# Side-chain swaps in a nanobody designed against a CENP-V/GFA domain-containing protein

The target was a CENP-V/GFA domain-containing protein from Pseudomonadota.

Target sequence: MKRHIGSCSCGEIEFCFENDPINSIFCYCKACQALTGSDKWFGVWVPKDNFNFTKGTPSSYTRKGNSSQNVNYLFCGKCSTAVCAEITAGNFYSVSATALQNNEFQPRMSIYASSAPSWATFPSGLPTFDTLPPGMGG

Starting nanobody, numbered sequentially along the chain: EVQLVESGGGLVQPGRSLTLSCAASGFDIYYYITGWYRQAPGKQRELVAAIVFGSIKYADSVKGRFTISRDNAKNSIYLQMNSLRPEDTALYYCARSLLFRKGKPDVWGQGTQVTVSS

Backbone model:
């Protein structure tokens, strides 16, 4: 049983998750660009039952996803660190890979590549999908 | 065409082991939730085990006794059933689900019977 621990930049929010994640994904969609101020979000997908906040209460912001289901951003209200996004359509959290204490996760694929800004690059060794892979609606 | 074909069912004594196989065609199993469900007589169909990408889930009743595995090269999943009990008697189905539909199956196999009795 593996336990993974992370926090926001200022330490006011702490979280953990247990066991292996579903996947680790570079997402280049427009919403992820807006969230990060960059070309992508690096998310570690964790079943909701495996994830817990262990210190503090994050602030939240809700938007509609591409499936018309809610996407709930959870972030630190003090330091603005985006900790994770709750993806209600798939019943998981997309956890910020860089909010975790170590760098043990590597991206396994790129999604929404067709939405990426022209200056973005895609790792050459990863499956890359214009929108979503087959099992996610693609 | 999309198909799932189960095999490996049979009659076994309590305490013994059995391996079920499910061969998929028409899609790449790596990108879908795939798994095993079972239905005992007079009962509703229940999840036994599922696998998607790097994640595996088991029903509480089978944890520690059953192991799901995936062979991407053969486009197949397997269920290793150890320490079988009479209550494991059921028709076992292989199923496929989409990730963003909360894991509800959209393709089913025809099922393979497992009977555990002395």
């Amino acid at each position: 049983m593996k336990r993974h621990i992370g926090s926001c930049s200022c330490g006011e929010i702490e979280f953990c998750f247990e066991n292996d994640p579903i996947n680790s994904i570079f997402c280049y969609c427009k919403a992820c660009q807006a969230l990060t101020g960059s070309d992508k979000w690096f998310g570690v997908w964790v079943p909701k039952d495996n994830f817990n906040f262990t210190k503090g209460t994050p602030s939240s912001y809700t938007r509609k996803g591409n499936s018309s289901q809610n996407v709930n951003y959870l972030f630190c209200g003090k330091c603005s660190t985006a900790v994770c996004a709750e993806i209600t359509a798939g019943n998981f959290y997309s956890v910020s890979a860089t909010a975790l204490q170590n760098n043990e996760f590597q991206p396994r694929m790129s999604i929404y590549a067709s939405s990426a800004p022209s200056w973005a690059t895609f790792p050459s060794g990863l499956p890359t999908f214009d929108t979503l892979p087959p099992g996610m609606g693609g | 065409e999309v198909q799932l074909v189960e095999s490996g069912g049979g009659l076994v004594q309590p305490g013994r082991s059995l391996t079920l196989s499910c061969a998929a065609s028409g899609f790449d199993i790596y990108y879908y939730i795939t798994g095993w469900y079972r239905q005992a007589p007079g009962k509703q169909r229940e999840l036994v085990a599922a696998i998607v990408f790097g994640s595996i889930k088991y029903a509480d009743s089978v944890k520690g006794r059953f192991t799901i595995s995936r062979d991407n090269a053969k486009n197949s999943i397997y269920l290793q059933m150890n320490s079988l009990r009479p209550e494991d008697t059921a028709l076992y189905y292989c199923a496929r689900s989409l990730l963003f539909r909360k894991g509800k199956p959209d393709v089913w196999g025809q099922g393979t019977q497992v009977t555990v009795s002395s």

All structures and binding outcomes described here are computational predictions, and none was measured experimentally.

## CDR1 and CDR2

In round 1, the CDR1 swap Tyr32Thr weakened the modelled interaction relative to the starting design, which remained the baseline. Tyr32 had rested against target Pro134 and Gly135, whereas the shorter threonine reached only Gly135. Losing the contact between ring and proline may have been the cost, although CDR3 contacts also shifted and binder Gly54 lost its backbone hydrogen bond to target Ile22.

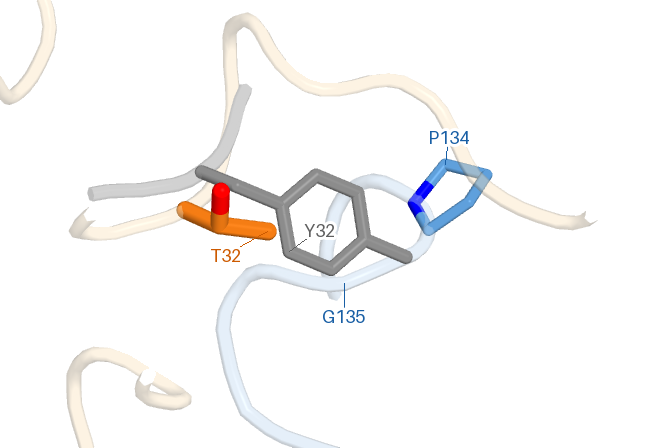
Tyr32Thr beside target Pro134 and Gly135, with the old side chain in gray, the new one in orange and target residues in blue. Dashes in these pictures mark polar contacts in a single prediction; some don't hold up in repeat predictions, and the text doesn't count them.

Round 2 introduced Ser55Arg in CDR2 and gave a predicted loss. Serine had contacted only target Ile22, and arginine added Pro21 and Pro47, while the hydrogen bond from binder Gly54 disappeared. A flexible, charged side chain was perhaps a poor partner for these nonpolar residues.

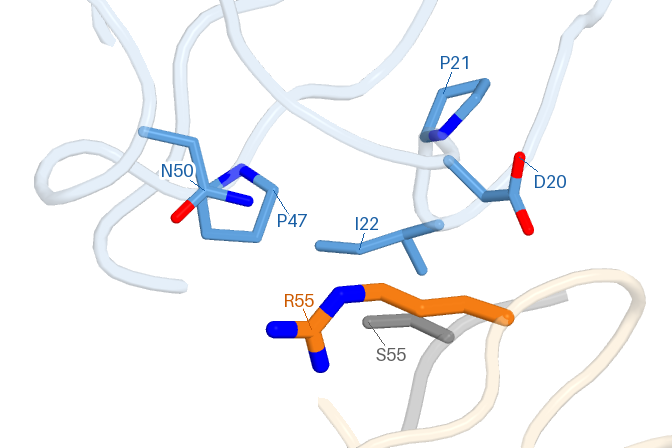
Ser55Arg with target Pro21, Ile22 and Pro47.

Round 3 combined Tyr30Asp, Tyr32Phe and Gly54Asp, and the variant was far less likely to bind, by the model. The original residues had supplied, respectively, a hydrogen bond to target Arg108, contact with Pro134 and Gly135, and the backbone bond to Ile22. The variant could not be placed reliably on the target, and no single swap could be blamed.

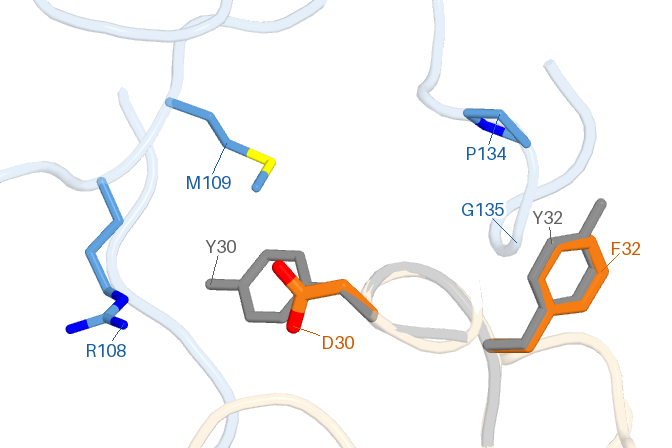
Tyr32Phe and Tyr30Asp laid onto the baseline pose, near target Arg108, Met109, Pro134 and Gly135.

With Ser55Tyr in round 4, predicted affinity increased, and the variant became the baseline. Tyrosine extended the contact from target Ile22 to Pro21 and Pro47, although binder Phe53 and Gly54 lost their contacts with Ile22. Arginine had reached the same residues with the opposite outcome, suggesting that an aromatic ring suited this proline-rich patch and that reach alone was insufficient.

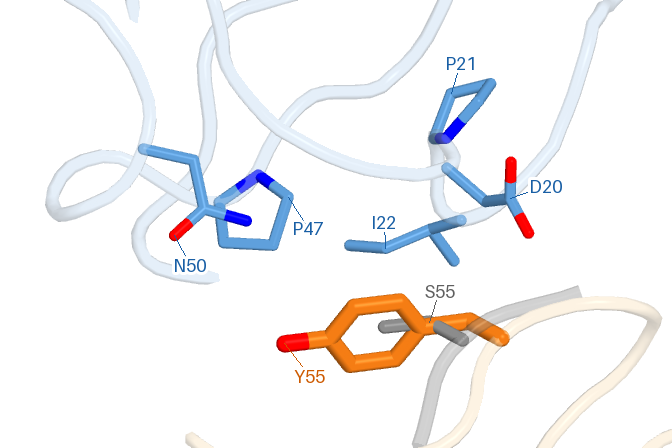
Ser55Tyr with target Pro21, Ile22 and Pro47.

## CDR3 and the neighbouring aromatic residues

Round 5 tested Leu98Met in CDR3 and left predicted affinity essentially unchanged, so the baseline stood. Leucine had lain against target Gly135, and methionine also reached Gly137, while binder Tyr55 lost contact with target Pro21. Glycines offer little surface to bury, which may explain why the longer reach brought no benefit.

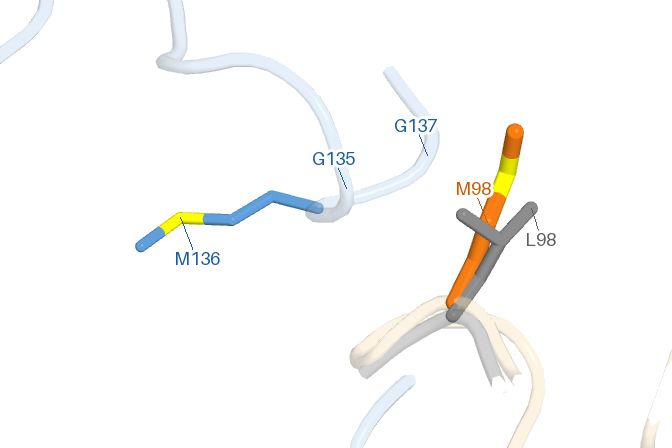
Leu98Met alongside target Gly135, Met136 and Gly137.

Leu98Tyr, in round 6, performed on a par with the baseline in silico and was not retained. The ring spread beyond target Gly135 to Met136 and Gly137, and binder Tyr55 again parted from target Pro21. Position 98 appeared to tolerate several bulky side chains without rewarding their extra contacts.

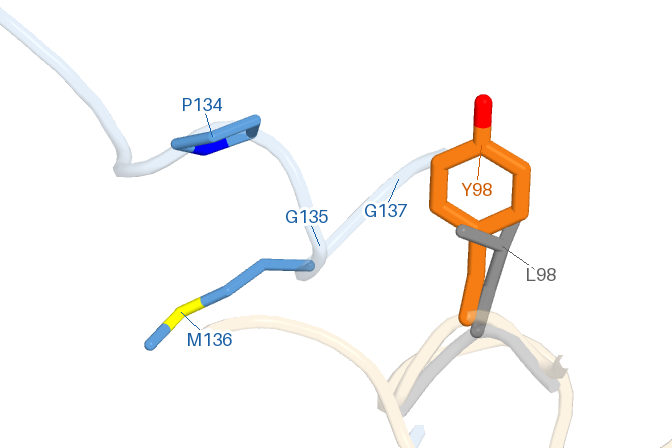
Leu98Tyr alongside target Pro134 through Gly137.

Round 7 brought together Tyr32Phe, Phe53His and Phe100Ile, producing a large predicted loss. In the baseline, Tyr32 had met target Pro134 and Gly135, and Phe53 had met Asn23, Met109 and Met136. Binder Phe100 had sat among target Ala89, Phe92, Leu132 and Met136, with a backbone hydrogen bond to Met136. Altering two largely hydrophobic sites at once was a plausible cause, but the variant yielded no dependable structure and the swaps were not separated.

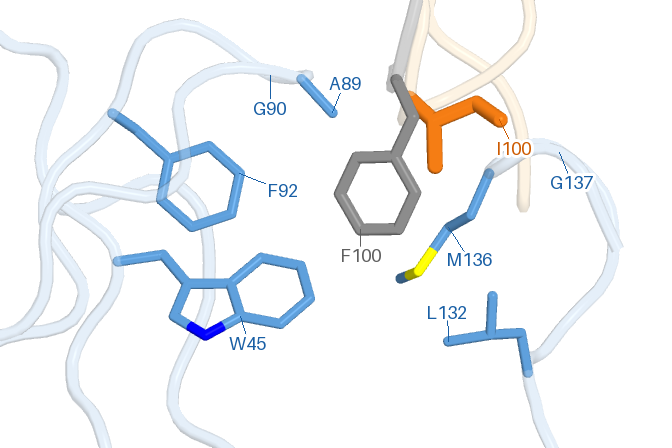
Phe100Ile laid onto the baseline pose, among target Trp45, Ala89, Phe92, Leu132 and Met136.

In round 8, the CDR1 swap Tyr30Phe underperformed in silico. Tyr30 had no stable target contact in this baseline, and phenylalanine only grazed target Met109. Elsewhere, binder Tyr31 gained a backbone hydrogen bond to target Gly135, and Tyr55 lost target Pro21. The hydroxyl may have mattered, given the bond to target Arg108 in the starting design, but the contacts did not clearly explain the result.

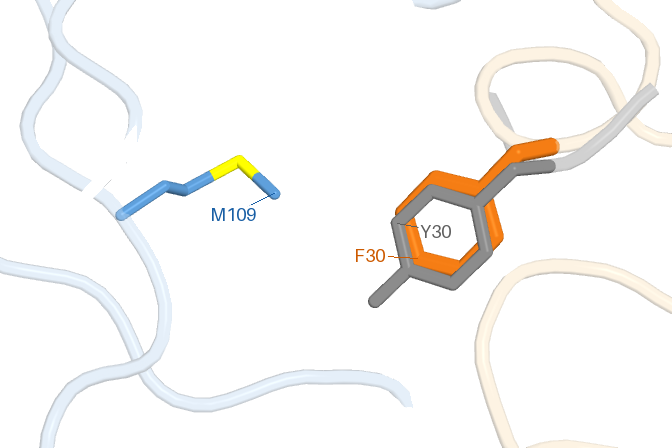
Tyr30Phe near target Met109.

Round 9 placed Ser97Asp in CDR3, and predicted affinity decreased. Serine had made marginal contact with target Gly135, and aspartate found no lasting partner. Binder Phe53 and Gly54 regained their contacts with target Ile22, while Tyr55 lost target Pro21. An unpaired charge near the interface may have been unfavorable, though the contacts alone did not establish this.

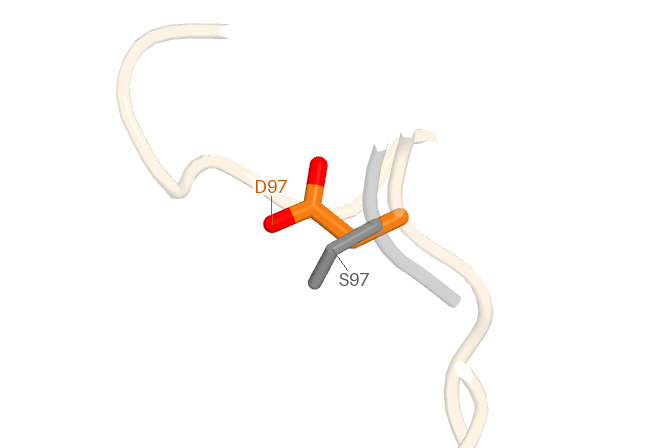
Ser97Asp, with no target residue close enough to be drawn.

## Positions 52 and 53 and the flanking loops

In round 10, Val52Leu in CDR2 strengthened the modelled interaction and joined Tyr55 in the baseline. Valine had only brushed target Ile22, whereas leucine settled against it, and binder Phe53 recovered its own contact with that residue. The longer aliphatic side chain probably improved hydrophobic packing there.

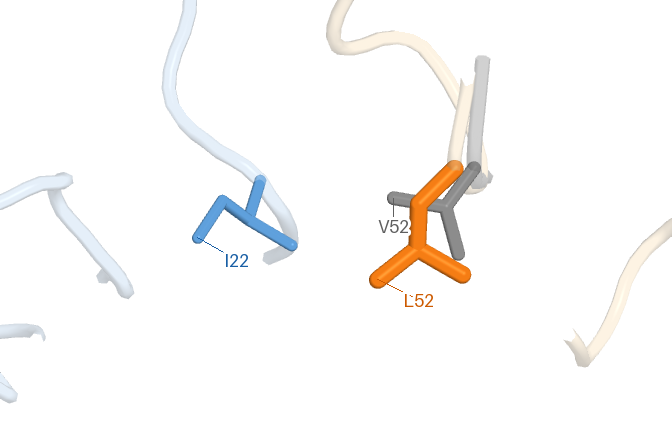
Val52Leu beside target Ile22.

Round 11 combined Tyr31Leu, Phe53Gln and Arg101Trp, and predicted affinity fell sharply. Tyr31 had covered target Phe129, Pro133 and Pro134, and Phe53 had bridged target Ile22, Asn23, Met109 and Met136. Binder Arg101 had only skimmed target Ala89 and Met136. No reliable binding arrangement emerged. Removing two well-engaged rings was a likely cause, although the added tryptophan could also have contributed.

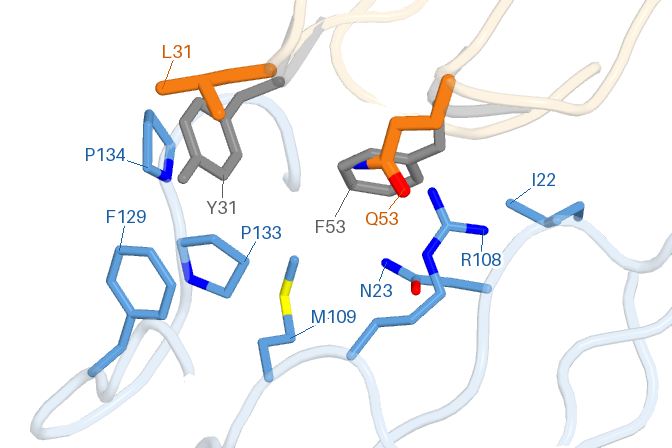
Phe53Gln and Tyr31Leu laid onto the baseline pose, near target Ile22, Asn23, Met109, Phe129, Pro133 and Pro134.

Phe53Tyr, in round 12, made no appreciable difference to predicted binding, and the baseline was kept. Tyrosine preserved the contacts with target Ile22, Asn23 and Met109 but gave up Met136. The site seemed to accept a hydroxyl on the ring.

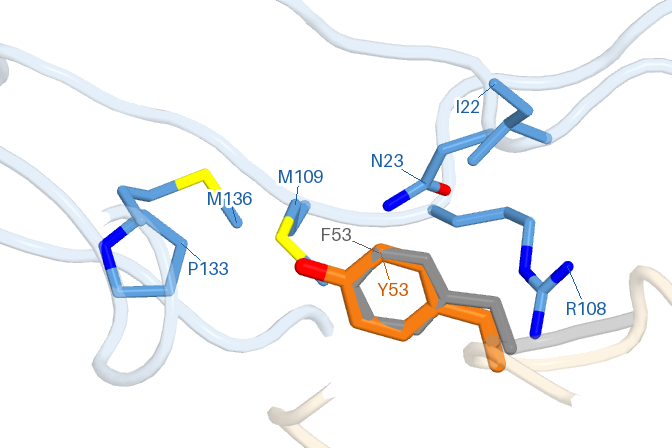
Phe53Tyr among target Ile22, Asn23, Met109 and Met136.

Round 13 introduced Tyr31Phe, Leu98Pro and Lys102Pro, and the modelled interaction became much weaker. Phe31 kept target Phe129 and Pro133 but lost Pro134. Binder Pro98 lost target Gly137 and scarcely reached Gly135. Proline at 102 replaced a backbone hydrogen bond to target Ala89 with faint contacts to Ala89 and Gly90, and binder Phe100 lost its backbone bond to target Met136. Proline restricts the backbone and lacks an amide hydrogen, so the pair may have distorted CDR3, but the individual effects were unresolved.

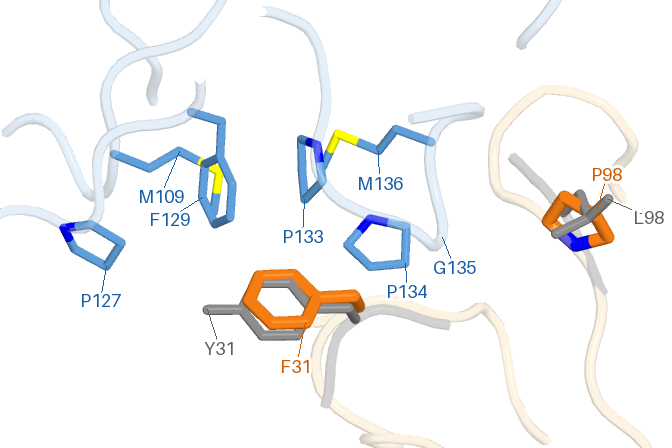
Tyr31Phe and Leu98Pro with target Phe129, Pro133, Pro134 and Gly135.

In round 14, Phe53Glu caused a large predicted loss. Phenylalanine had contacted target Ile22, Asn23, Met109 and Met136, whereas the glutamate variant could not be positioned with confidence. Because tyrosine had been tolerated, this single swap suggested that the mostly nonpolar site needed a ring, disfavored a negative charge, or both.

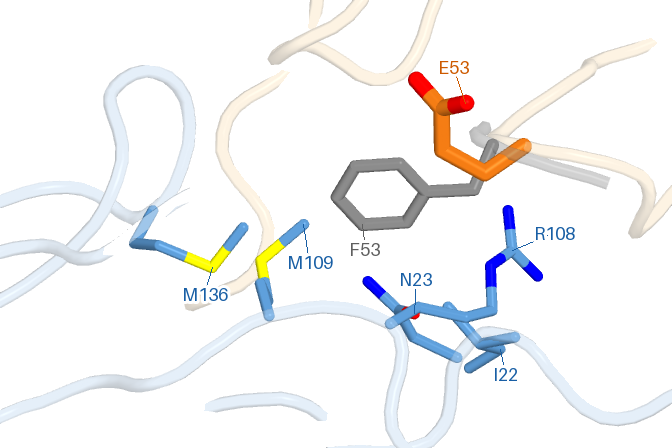
Phe53Glu laid onto the baseline pose, among target Ile22, Asn23, Arg108, Met109 and Met136.

Round 15 combined the reversion Leu52Val with Phe53Tyr and Lys102Pro, giving a predicted gain and a new baseline. Val52 returned to slight contact with target Ile22, and Tyr53 kept target Ile22, Asn23 and Met109 but not Met136. Pro102 exchanged the backbone bond to target Ala89 for contact with Gly90. Binder Phe100 gained target Gly138 and lost Leu132, while binder Leu99 lost target Phe92.

These contacts did not readily explain the gain. Valine had been inferior to leucine at 52 and Phe53Tyr had been neutral, so Pro102 may have helped by stiffening CDR3. However, it was never tested alone and had also been part of the large predicted loss in round 13, so the gain could be assigned only to the combination.

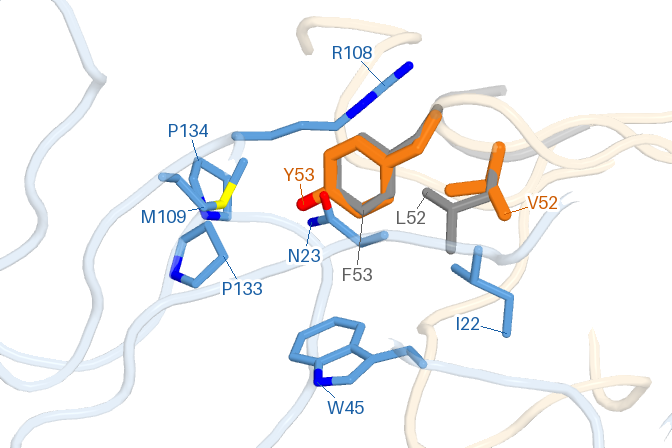
Phe53Tyr and Leu52Val near target Ile22, Asn23, Trp45 and Met109.

## The whole interface

The round 15 design was the best overall. It differed from the start by Phe53Tyr, Ser55Tyr and Lys102Pro, far outperformed it in silico, and had a confidently predicted interface.

Final sequence: EVQLVESGGGLVQPGRSLTLSCAASGFDIYYYITGWYRQAPGKQRELVAAIVYGYIKYADSVKGRFTISRDNAKNSIYLQMNSLRPEDTALYYCARSLLFRPGKPDVWGQGTQVTVSS

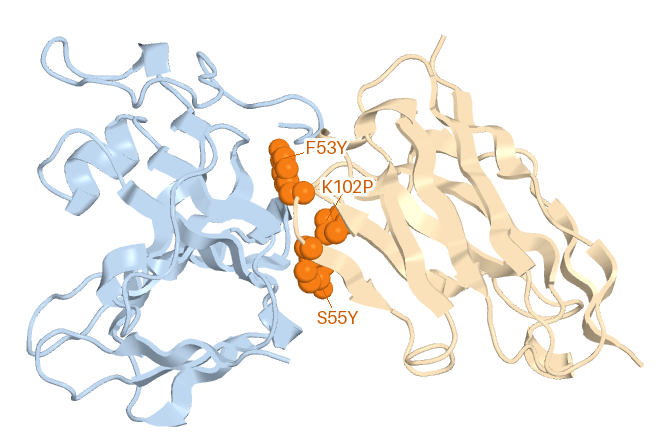
The final complex, with the target in pale blue, the binder in pale orange and the side chains that differ from the start as orange spheres.

The predictions favored a binder that covered this largely nonpolar, proline- and glycine-rich surface with aromatic and aliphatic side chains. In CDR2, that meant tyrosine at 55 against target Ile22 and Pro47, and phenylalanine or tyrosine at 53 against target Ile22, Asn23 and Met109. Leucine at 52 helped in one setting but was dispensable. In CDR1, they favored keeping the tyrosines at 30, 31 and 32, which faced target Arg108, Phe129 and Pro133 through Gly135.

In CDR3, binder Leu99 and Phe100 met target Trp45, Phe92 and Met136 and formed backbone hydrogen bonds with Gly135 and Met136, although neither was swapped alone. Position 98 accepted leucine, methionine or tyrosine, and proline at 102 was favored in one combination only. The predictions argued against Phe53Glu, Ser55Arg and Ser97Asp, each of which added a charge, and against shrinking Tyr32 or removing the Tyr30 hydroxyl. They also disfavored the combinations that altered several aromatic residues at once or included proline at 98.